Nanobody mutations at the interface with CheW

Target, the chemotaxis protein CheW from Marinilabiliaceae: MSNNDANKINSYLSFRLGEEIFALHVSKVHKILEVTNITEVPRSPDYMKGVINLRGNVLPVVDARVKFGMSPIEKTKSTSILVTEINVGGEDVMVGLMVDGVHSVLKLESEDLLPPPNIGNRYRSEFISNMARVKDKFFIVLNIDAVFSSEDQVSIKELSMVKEHVINENATVETDPASMK

Starting nanobody (VHH): QVQLVESGGGPVEAGGSLRLSCAASGRTSSIESMAWFRQAPGKEREFLSVLYFRLDYTSIADSVKGRFTMSRDPAKITVYLQMNGLKPEDTAVYYCAAAREPFGGGPDDPDSYDDWGQGTQVTVSS

Co-folded model of the target and the binder:
């Protein structure tokens, strides 16, 4: 499947934060990485795990649990980084979203989508575009562009533009000709 | 119009290892994912693993986690299933499958896949 399907595809990547299953439109996800050494950034927000080197570029990595007001992720073999794309001032910027685990890619039709929950409980509901239900399973559908405030977006963009002097560490992704950008 | 050819099956002693491969040919640029299934005599097809090419991500079924590993050739559309610590209950025909897009049933639903190989027999002796 090529880029031609982006407009038609109701495809979502499902993943876990704690006990909850989340989903993110697959067009916002460029690839999935295993967690490796992350270089901490001094004086960064508590949700900022740090940065990693991705093909010579700096990828800021955010702890998704902390961003949502949950306790920090405890690393396991299933812990993953979703390489996501956000729009900052008209420019596309890459950010790593660390999650507890990745499940699968699902096709969600419009009839599978439900209104966002009318709650502001344990999760920041402003990040949620919909709930979804498929085969008696419920998913929390995220709007990735809403997850990051204006201040977050500026910080992420600045970190992603820092090069070279942090790239010597923590290379996490092999060069693969089949990888897509 | 994707053709899938499995290989690497055969007899093996319990505790042994095998590496299956599945080569895809034809319209391979349309493949989003490839999966391994197996079917023992008298049983339904059982999902083992899926690889999503664009995301470079592999998921493996709990029943074989720790023993089986799925991987891919970096240069071509070929996937592998490394099987370690084989047991007599792993005896089955192993199938490779490919999908052009996700189906609402998820990766463990055989109806999610557009193309299937003919299968390769794995026989584990005690």
């Amino acid at each position: 499947m090529s880029n031609n399907d982006a407009n038609k595809i109701n495809s979502y990547l499902s993943f876990r934060l704690g006990e909850e299953i989340f989903a993110l439109h697959v067009s916002k996800v460029h690839k999935i990485l295993e967690v490796t050494n992350i270089t901490e950034v001094p004086r960064s927000p508590d949700y900022m795990k740090g940065v990693i080197n991705l093909r010579g570029n700096v990828l800021p990595v955010v702890d998704a649990r902390v961003k949502f007001g949950m306790s920090p992720i405890e690393k396991t073999k299933s812990t993953s980084i979703l390489v996501t794309e956000i729009n900052v001032g008209g420019e596309d910027v890459m950010v790593g979203l660390m999650v507890d685990g990745v499940h699968s890619v699902l096709k969600l039709e419009s009839e599978d989508l439900l209104p966002p929950p009318n709650i502001g409980n344990r999760y920041r509901s402003e990040f949620i575009s919909n709930m979804a239900r498929v085969k008696d399973k419920f998913f929390i559908v995220l709007n990735i562009d809403a997850v990051f405030s204006s201040e977050d977006q500026v910080s992420i963009k600045e970190l992603s533009m820092v090069k070279e002097h942090v790239i010597n560490e923590n290379a996490t992704v092999e060069t693969d000709p089949a990888s897509m950008k | 119009q994707v053709q899938l050819v499995e290989s690497g099956g055969g007899p093996v002693e319990a505790g042994g290892s095998l590496r299956l491969s599945c080569a895809a040919s034809g319209r391979t640029s349309s493949i989003e994912s490839m999966a391994w299934f197996r079917q023992a005599p008298g049983k339904e097809r059982e999902f083992l693993s899926v690889l999503y090419f664009r995301l470079d991500y592999t998921s493996i079924a709990d029943s074989v986690k720790g023993r089986f590993t799925m991987s891919r050739d970096p240069a071509k559309i070929t996937v592998y299933l490394q099987m370690n610590g084989l047991k007599p209950e792993d005896t089955a025909v192993y199938y490779c499958a490919a999908a052009r897009e996700p189906f609402g049933g998820g990766p463990d639903d055989p109806d999610s896949y557009d193309d299937w190989g003919q299968g390769t027999q794995v026989t584990v002796s005690s």

The site centred on the target's V102–K107 strand and the stretch from V26 to I32. The binder's CDR2 reached both, while CDR3 lay along the strand, with binder E101 and D109 forming salt bridges to target K107 and K135. Numbering is sequential along each chain, not an antibody scheme. All structures and outcomes here were computed, and none was measured. Each variant was built on the running best, initially the starting nanobody, and compared with it.

P107F replaced a CDR3 proline that packed against target S104. The predicted consequence was greatly weakened binding. No reliable pose emerged, perhaps because phenylalanine was too bulky or the loop needed proline's rigidity.

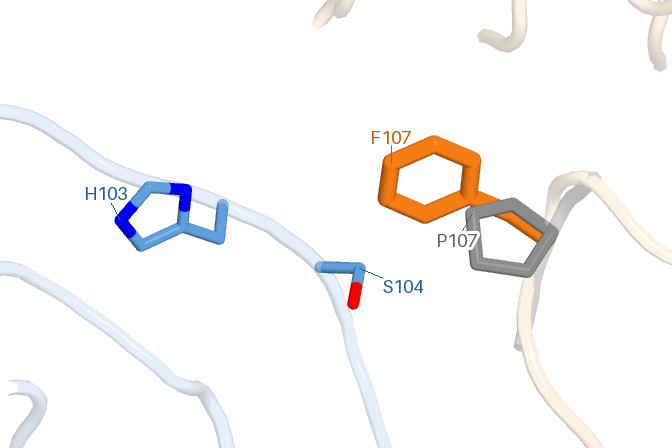
P107F overlaid on the earlier pose near target H103 and S104, with the old side chain gray, the new one orange and target residues blue. Dashes in these pictures mark polar contacts in a single prediction; some don't hold up in repeat predictions, and the text doesn't count them.

I31M changed a CDR1 residue with no stable target contact. Grafting it onto the running best left the predicted grip about the same. Methionine found no steady partner either, although the pose moved and binder L55 lost its packing on target V26. The mutation was not kept.

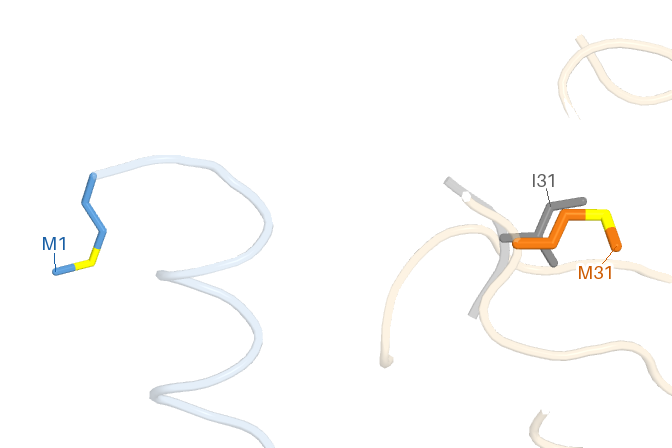
I31M with target M1.

F103T replaced a CDR3 phenylalanine that only grazed target K107. In this binder, it boosted predicted binding and was carried forward. T103 formed a backbone-to-backbone hydrogen bond with target K107. Threonine favours extended backbones, which may have helped the loop pair with the strand.

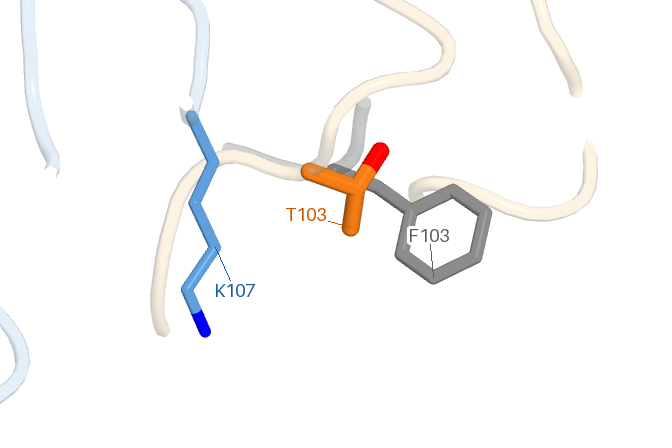
F103T with target K107.

P102S/T103I altered that threonine and the preceding proline, which rested on target V105 and L106. Swapped into the running best, the pair severely impaired predicted binding. The pose shifted, S102 packed on target L106 and K107, and I103 lacked the backbone bond. Isoleucine also favours extended backbones, so that preference alone was evidently not enough, though the two mutations could not be judged separately.

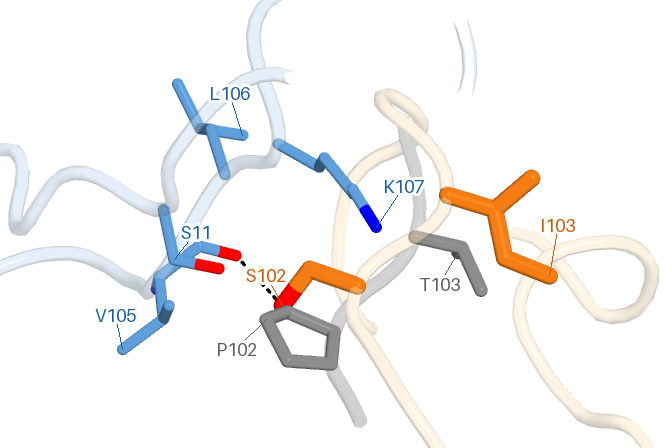
P102S/T103I with target S11, V105, L106 and K107.

E32Y replaced a CDR1 glutamate that brushed target V105. Against the running best, the prediction was worse. The pose moved, and the tyrosine made only glancing contact with target V26 and V105, apparently adding bulk without useful packing.

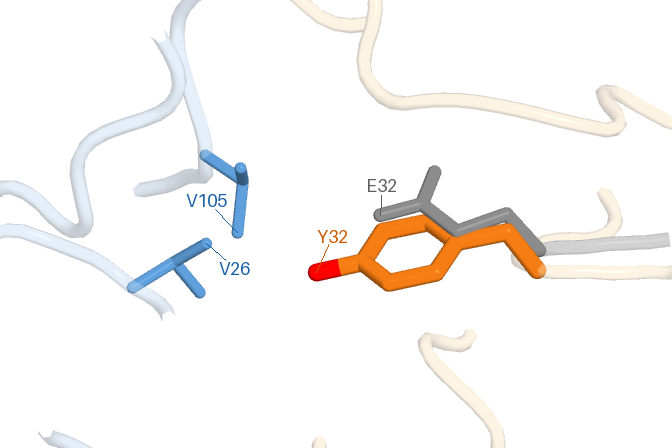
E32Y with target V26 and V105.

G104F/G105Y changed neighbouring CDR3 glycines. G104 lightly touched target L106, K107 and V134, and G105 hydrogen-bonded through its backbone to target K135. The binder bearing both mutations was predicted to engage more tightly and became the running best. In a shifted pose, F104 packed on target L108, D112 and V134, while Y105 kept the bond to K135. Covering nonpolar surface and reducing loop flexibility probably helped, but neither mutation was tested alone.

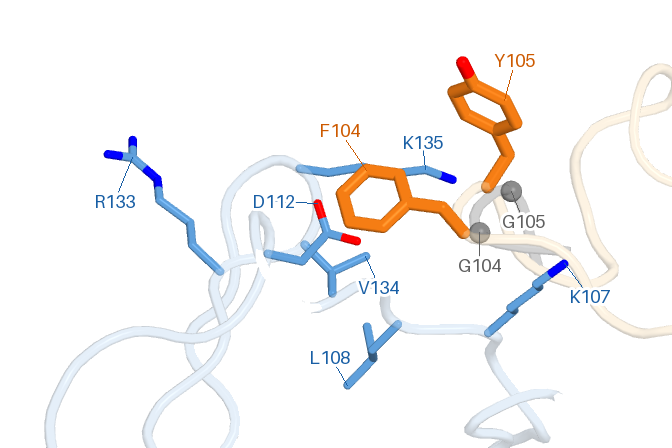
G104F/G105Y with target K107, L108, D112 and R133–K135.

P102Q replaced the CDR3 proline lying on target V105 and L106. Binding was predicted to weaken sharply. Glutamine retained only the V105 contact, binder F104 moved from target L108 and D112 to K107 and E109, and binder Y105 lost its bond to target K135. Together with P102S/T103I, this suggested that proline held the following residues in place.

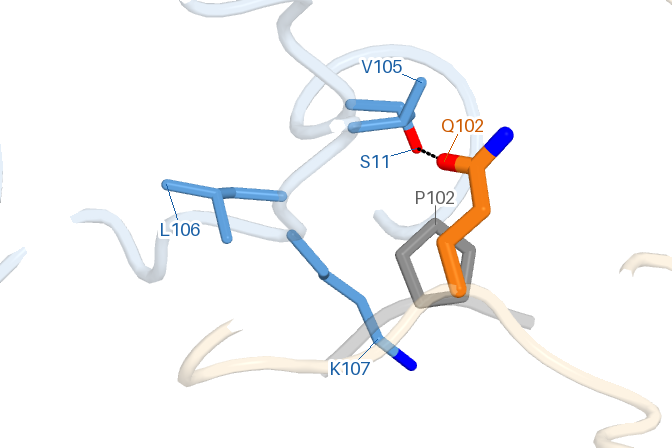
P102Q with target S11 and V105–K107.

Y52F removed the hydroxyl from a CDR2 tyrosine that packed on target S104 and V105 and hydrogen-bonded to the V105 backbone. Grafted onto the running best, it greatly loosened the predicted grip. The model could not place the binder with confidence. Since the ring remained, the hydroxyl's bond to the strand was probably a key anchor.

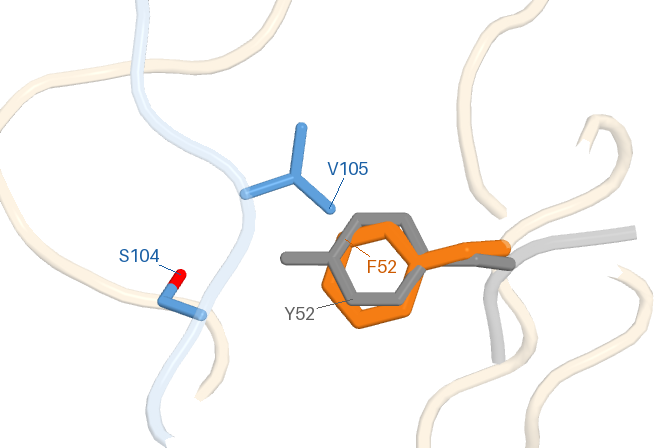
Y52F with target S104 and V105.

L55N changed a CDR2 leucine nestled against target V29 and I32. In this binder, it reduced predicted binding drastically. No dependable pose was found. Asparagine is close to leucine in size, but its polar amide likely suited this hydrophobic patch poorly.

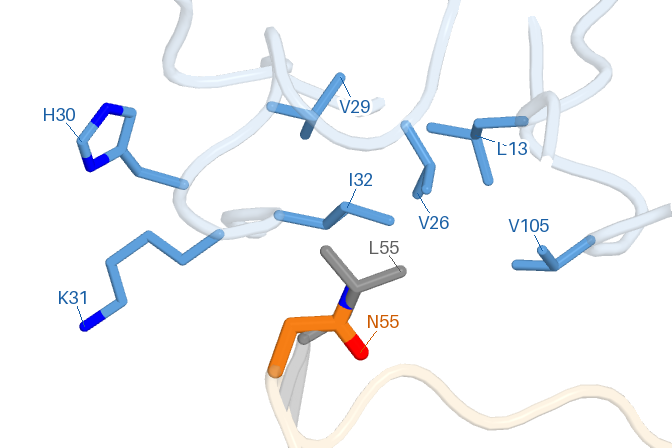
L55N overlaid on the earlier pose, with target L13, V26, V29–I32 and V105.

R54L/Y57R changed the CDR2 residues on either side of that leucine. R54 hydrogen-bonded to the backbone of target V26 and V29, while Y57 packed on target I32 and V102 and bonded to the V102 backbone. Swapped in together, the mutations badly impaired predicted binding. The pose became uncertain. Leucine's side chain cannot donate hydrogen bonds, and arginine lacks tyrosine's ring, so either could have been responsible.

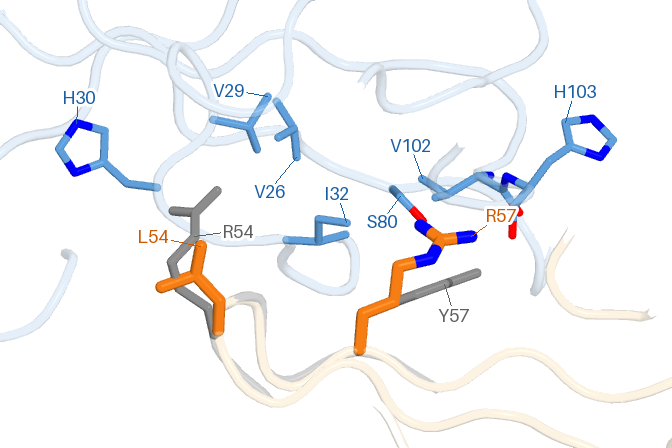
R54L/Y57R overlaid on the earlier pose, with target V26, V29, H30, I32, V102 and H103 among the residues drawn.

L55V shortened the leucine that contacted target V29 and I32. The prediction was far worse than for the running best. Again there was no trustworthy pose. Read alongside L55N, this implied that the patch needed leucine's reach and shape as well as its hydrophobicity.

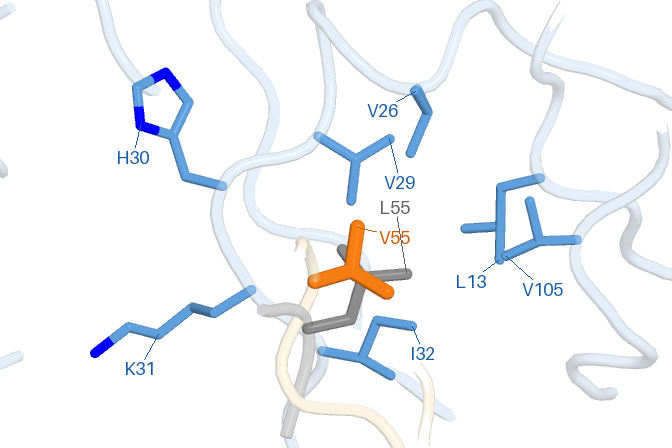
L55V with target L13, V26, V29–I32 and V105.

S59T added a methyl group to a CDR2 serine that skimmed target H103. This variant was predicted to engage about as tightly as the running best and was not kept. Threonine only brushed target V102 and H103, consistent with room for a small change at the interface's edge.

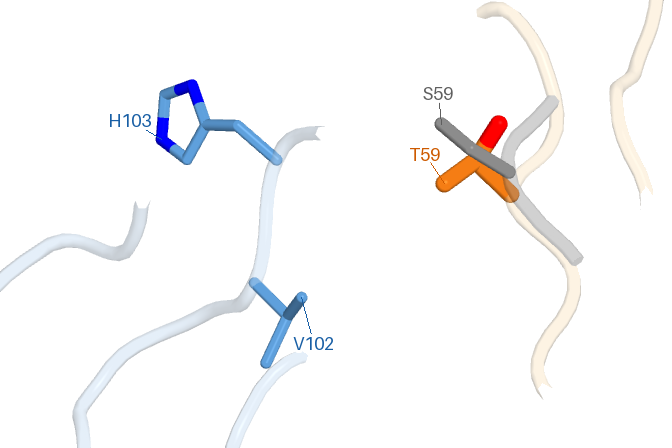
S59T with target V102 and H103.

L55S/Y57W replaced the leucine on target V29 and I32 and the tyrosine that packed on target I32 and V102 and bonded to the latter's backbone. The predicted consequence was much weaker binding. No convincing pose formed. Small, polar serine might have sufficed to cause this, given the other L55 variants, so tryptophan's own effect remained unknown.

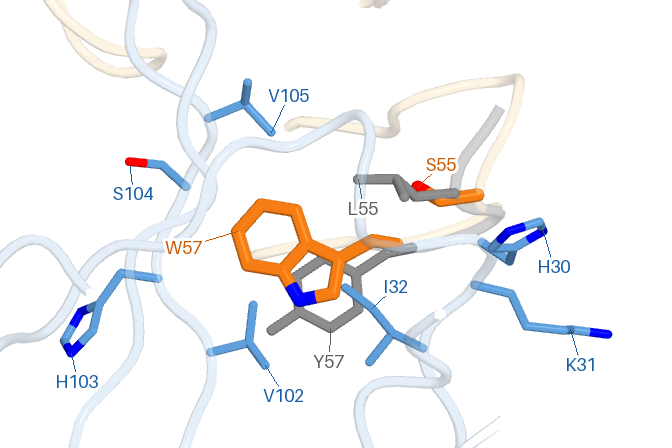
L55S/Y57W overlaid on the earlier pose, with target H30–I32 and V102–V105.

F104L/Y105L exchanged the CDR3 aromatics, of which F104 packed on target L108, D112 and V134 and Y105 bonded through its backbone to target K135. Grafting in the leucines left the predicted grip essentially unchanged, and they were not carried forward. L104 packed on target D112 and V134 and paired its backbone with target K107, while L105 kept the K135 bond. Sizeable nonpolar side chains thus seemed sufficient here, with or without rings.

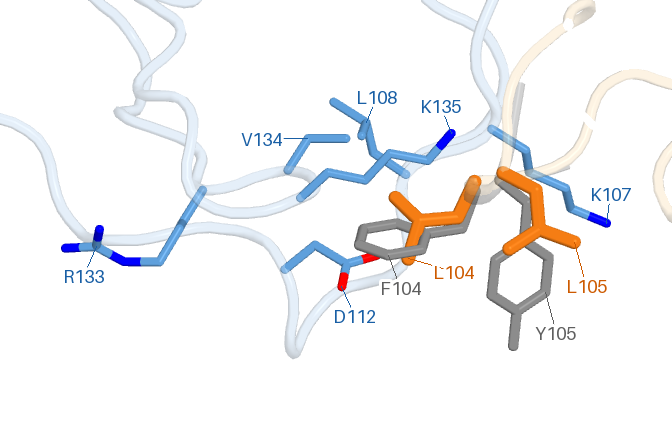
F104L/Y105L with target K107, L108, D112 and R133–K135.

Y52V/T103Y replaced the CDR2 tyrosine anchored on target S104 and V105 and the CDR3 threonine paired with the backbone of target K107. In this binder, the combination cut predicted binding steeply. The complex could not be modelled reliably. Valine lacks the hydroxyl that Y52F had pointed to, as well as the ring, so the loss could not be pinned on T103Y.

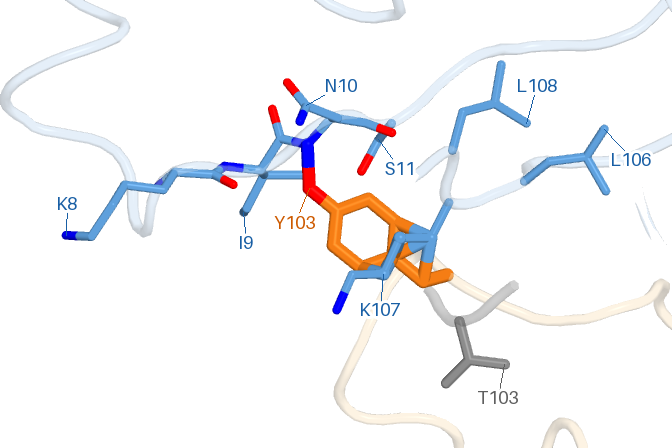
T103Y with target K8–S11 and L106–L108.

R54H changed the CDR2 arginine that bonded to the backbone of target V26 and V29. Swapped into the running best, it impaired predicted binding. Histidine merely grazed target V26, the pose shifted, and binder L55 lost its packing on target I32. The shorter side chain probably could not reach the backbone carbonyls.

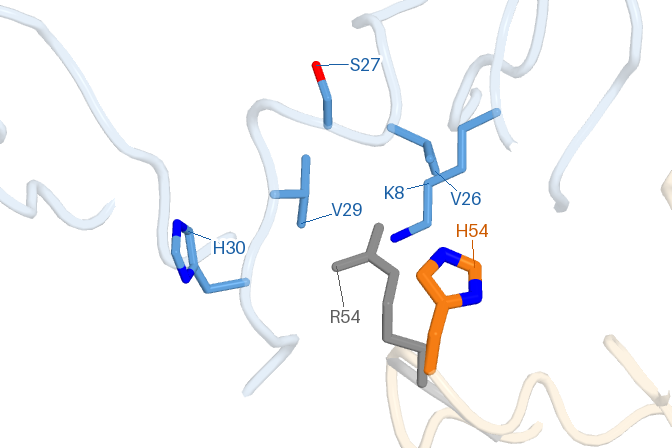
R54H with target K8, V26, S27, V29 and H30.

E32Y was tried again, now alongside G104F/G105Y, where the CDR1 glutamate had no steady target contact. The prediction was better than for the running best, and the mutation was kept. Y32 packed on target V105, and binder S59 gained a hydrogen bond to the target H103 backbone. Binder P102 traded target L106 for S11, binder F104 traded target D112 for K107, and binder Y105 lost its bond to target K135. The pose adopted with G104F/G105Y may have let the tyrosine settle where it previously could not.

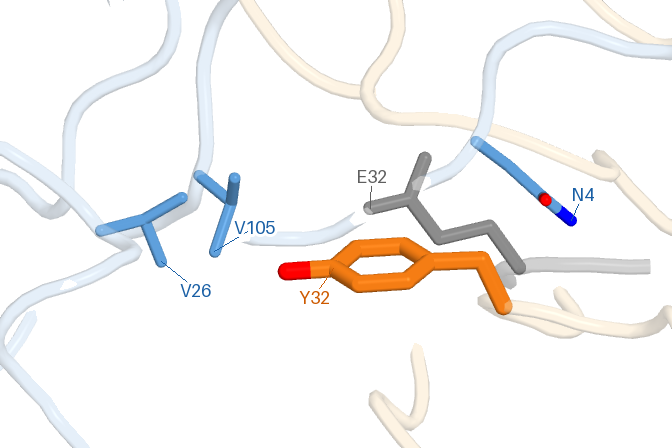
E32Y with target N4, V26 and V105.

The best design overall carried E32Y/F103T/G104F/G105Y and was predicted to bind far better than the start, with a confidently modelled interface.

Its sequence: QVQLVESGGGPVEAGGSLRLSCAASGRTSSIYSMAWFRQAPGKEREFLSVLYFRLDYTSIADSVKGRFTMSRDPAKITVYLQMNGLKPEDTAVYYCAAAREPTFYGPDDPDSYDDWGQGTQVTVSS

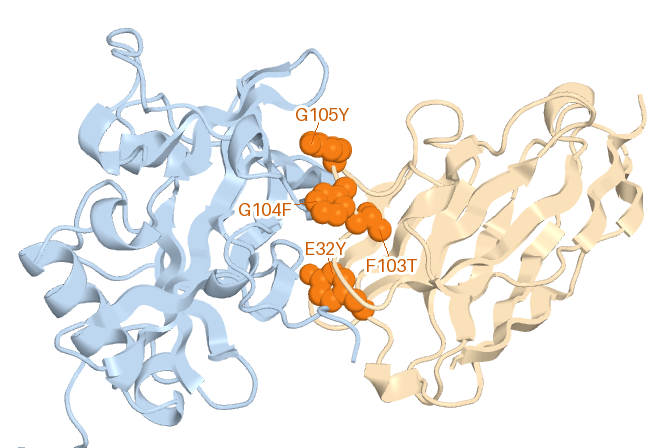
The final complex, with the target pale blue, the binder pale orange and side chains differing from the start as orange spheres.

Overall, the predictions favoured a binder that hydrogen-bonded to the target's exposed backbone and covered the nonpolar side chains beside it. In CDR2, that meant tyrosine at 52 for target V105, arginine at 54 for the backbone of target V26 and V29, and leucine at 55 for target V29 and I32. Binder Y57 also bonded and packed at target V102, although it was never mutated alone.

In CDR3, they favoured prolines at 102 and 107, threonine at 103 for backbone pairing with target K107, and large side chains, aromatic or leucine, at 104 and 105. In the final model, binder F104 covered target K107–E109, binder Y105 packed on target L108 and D112 and hydrogen-bonded to K107 and D112, and binder E101 kept its salt bridge to target K107. Tyrosine at binder position 32 helped only with the remodelled CDR3, while 31 and 59 tolerated conservative changes. The predictions argued against removing the binder's Y52 hydroxyl, shortening R54, making L55 smaller or polar, and replacing either CDR3 proline at 102 or 107.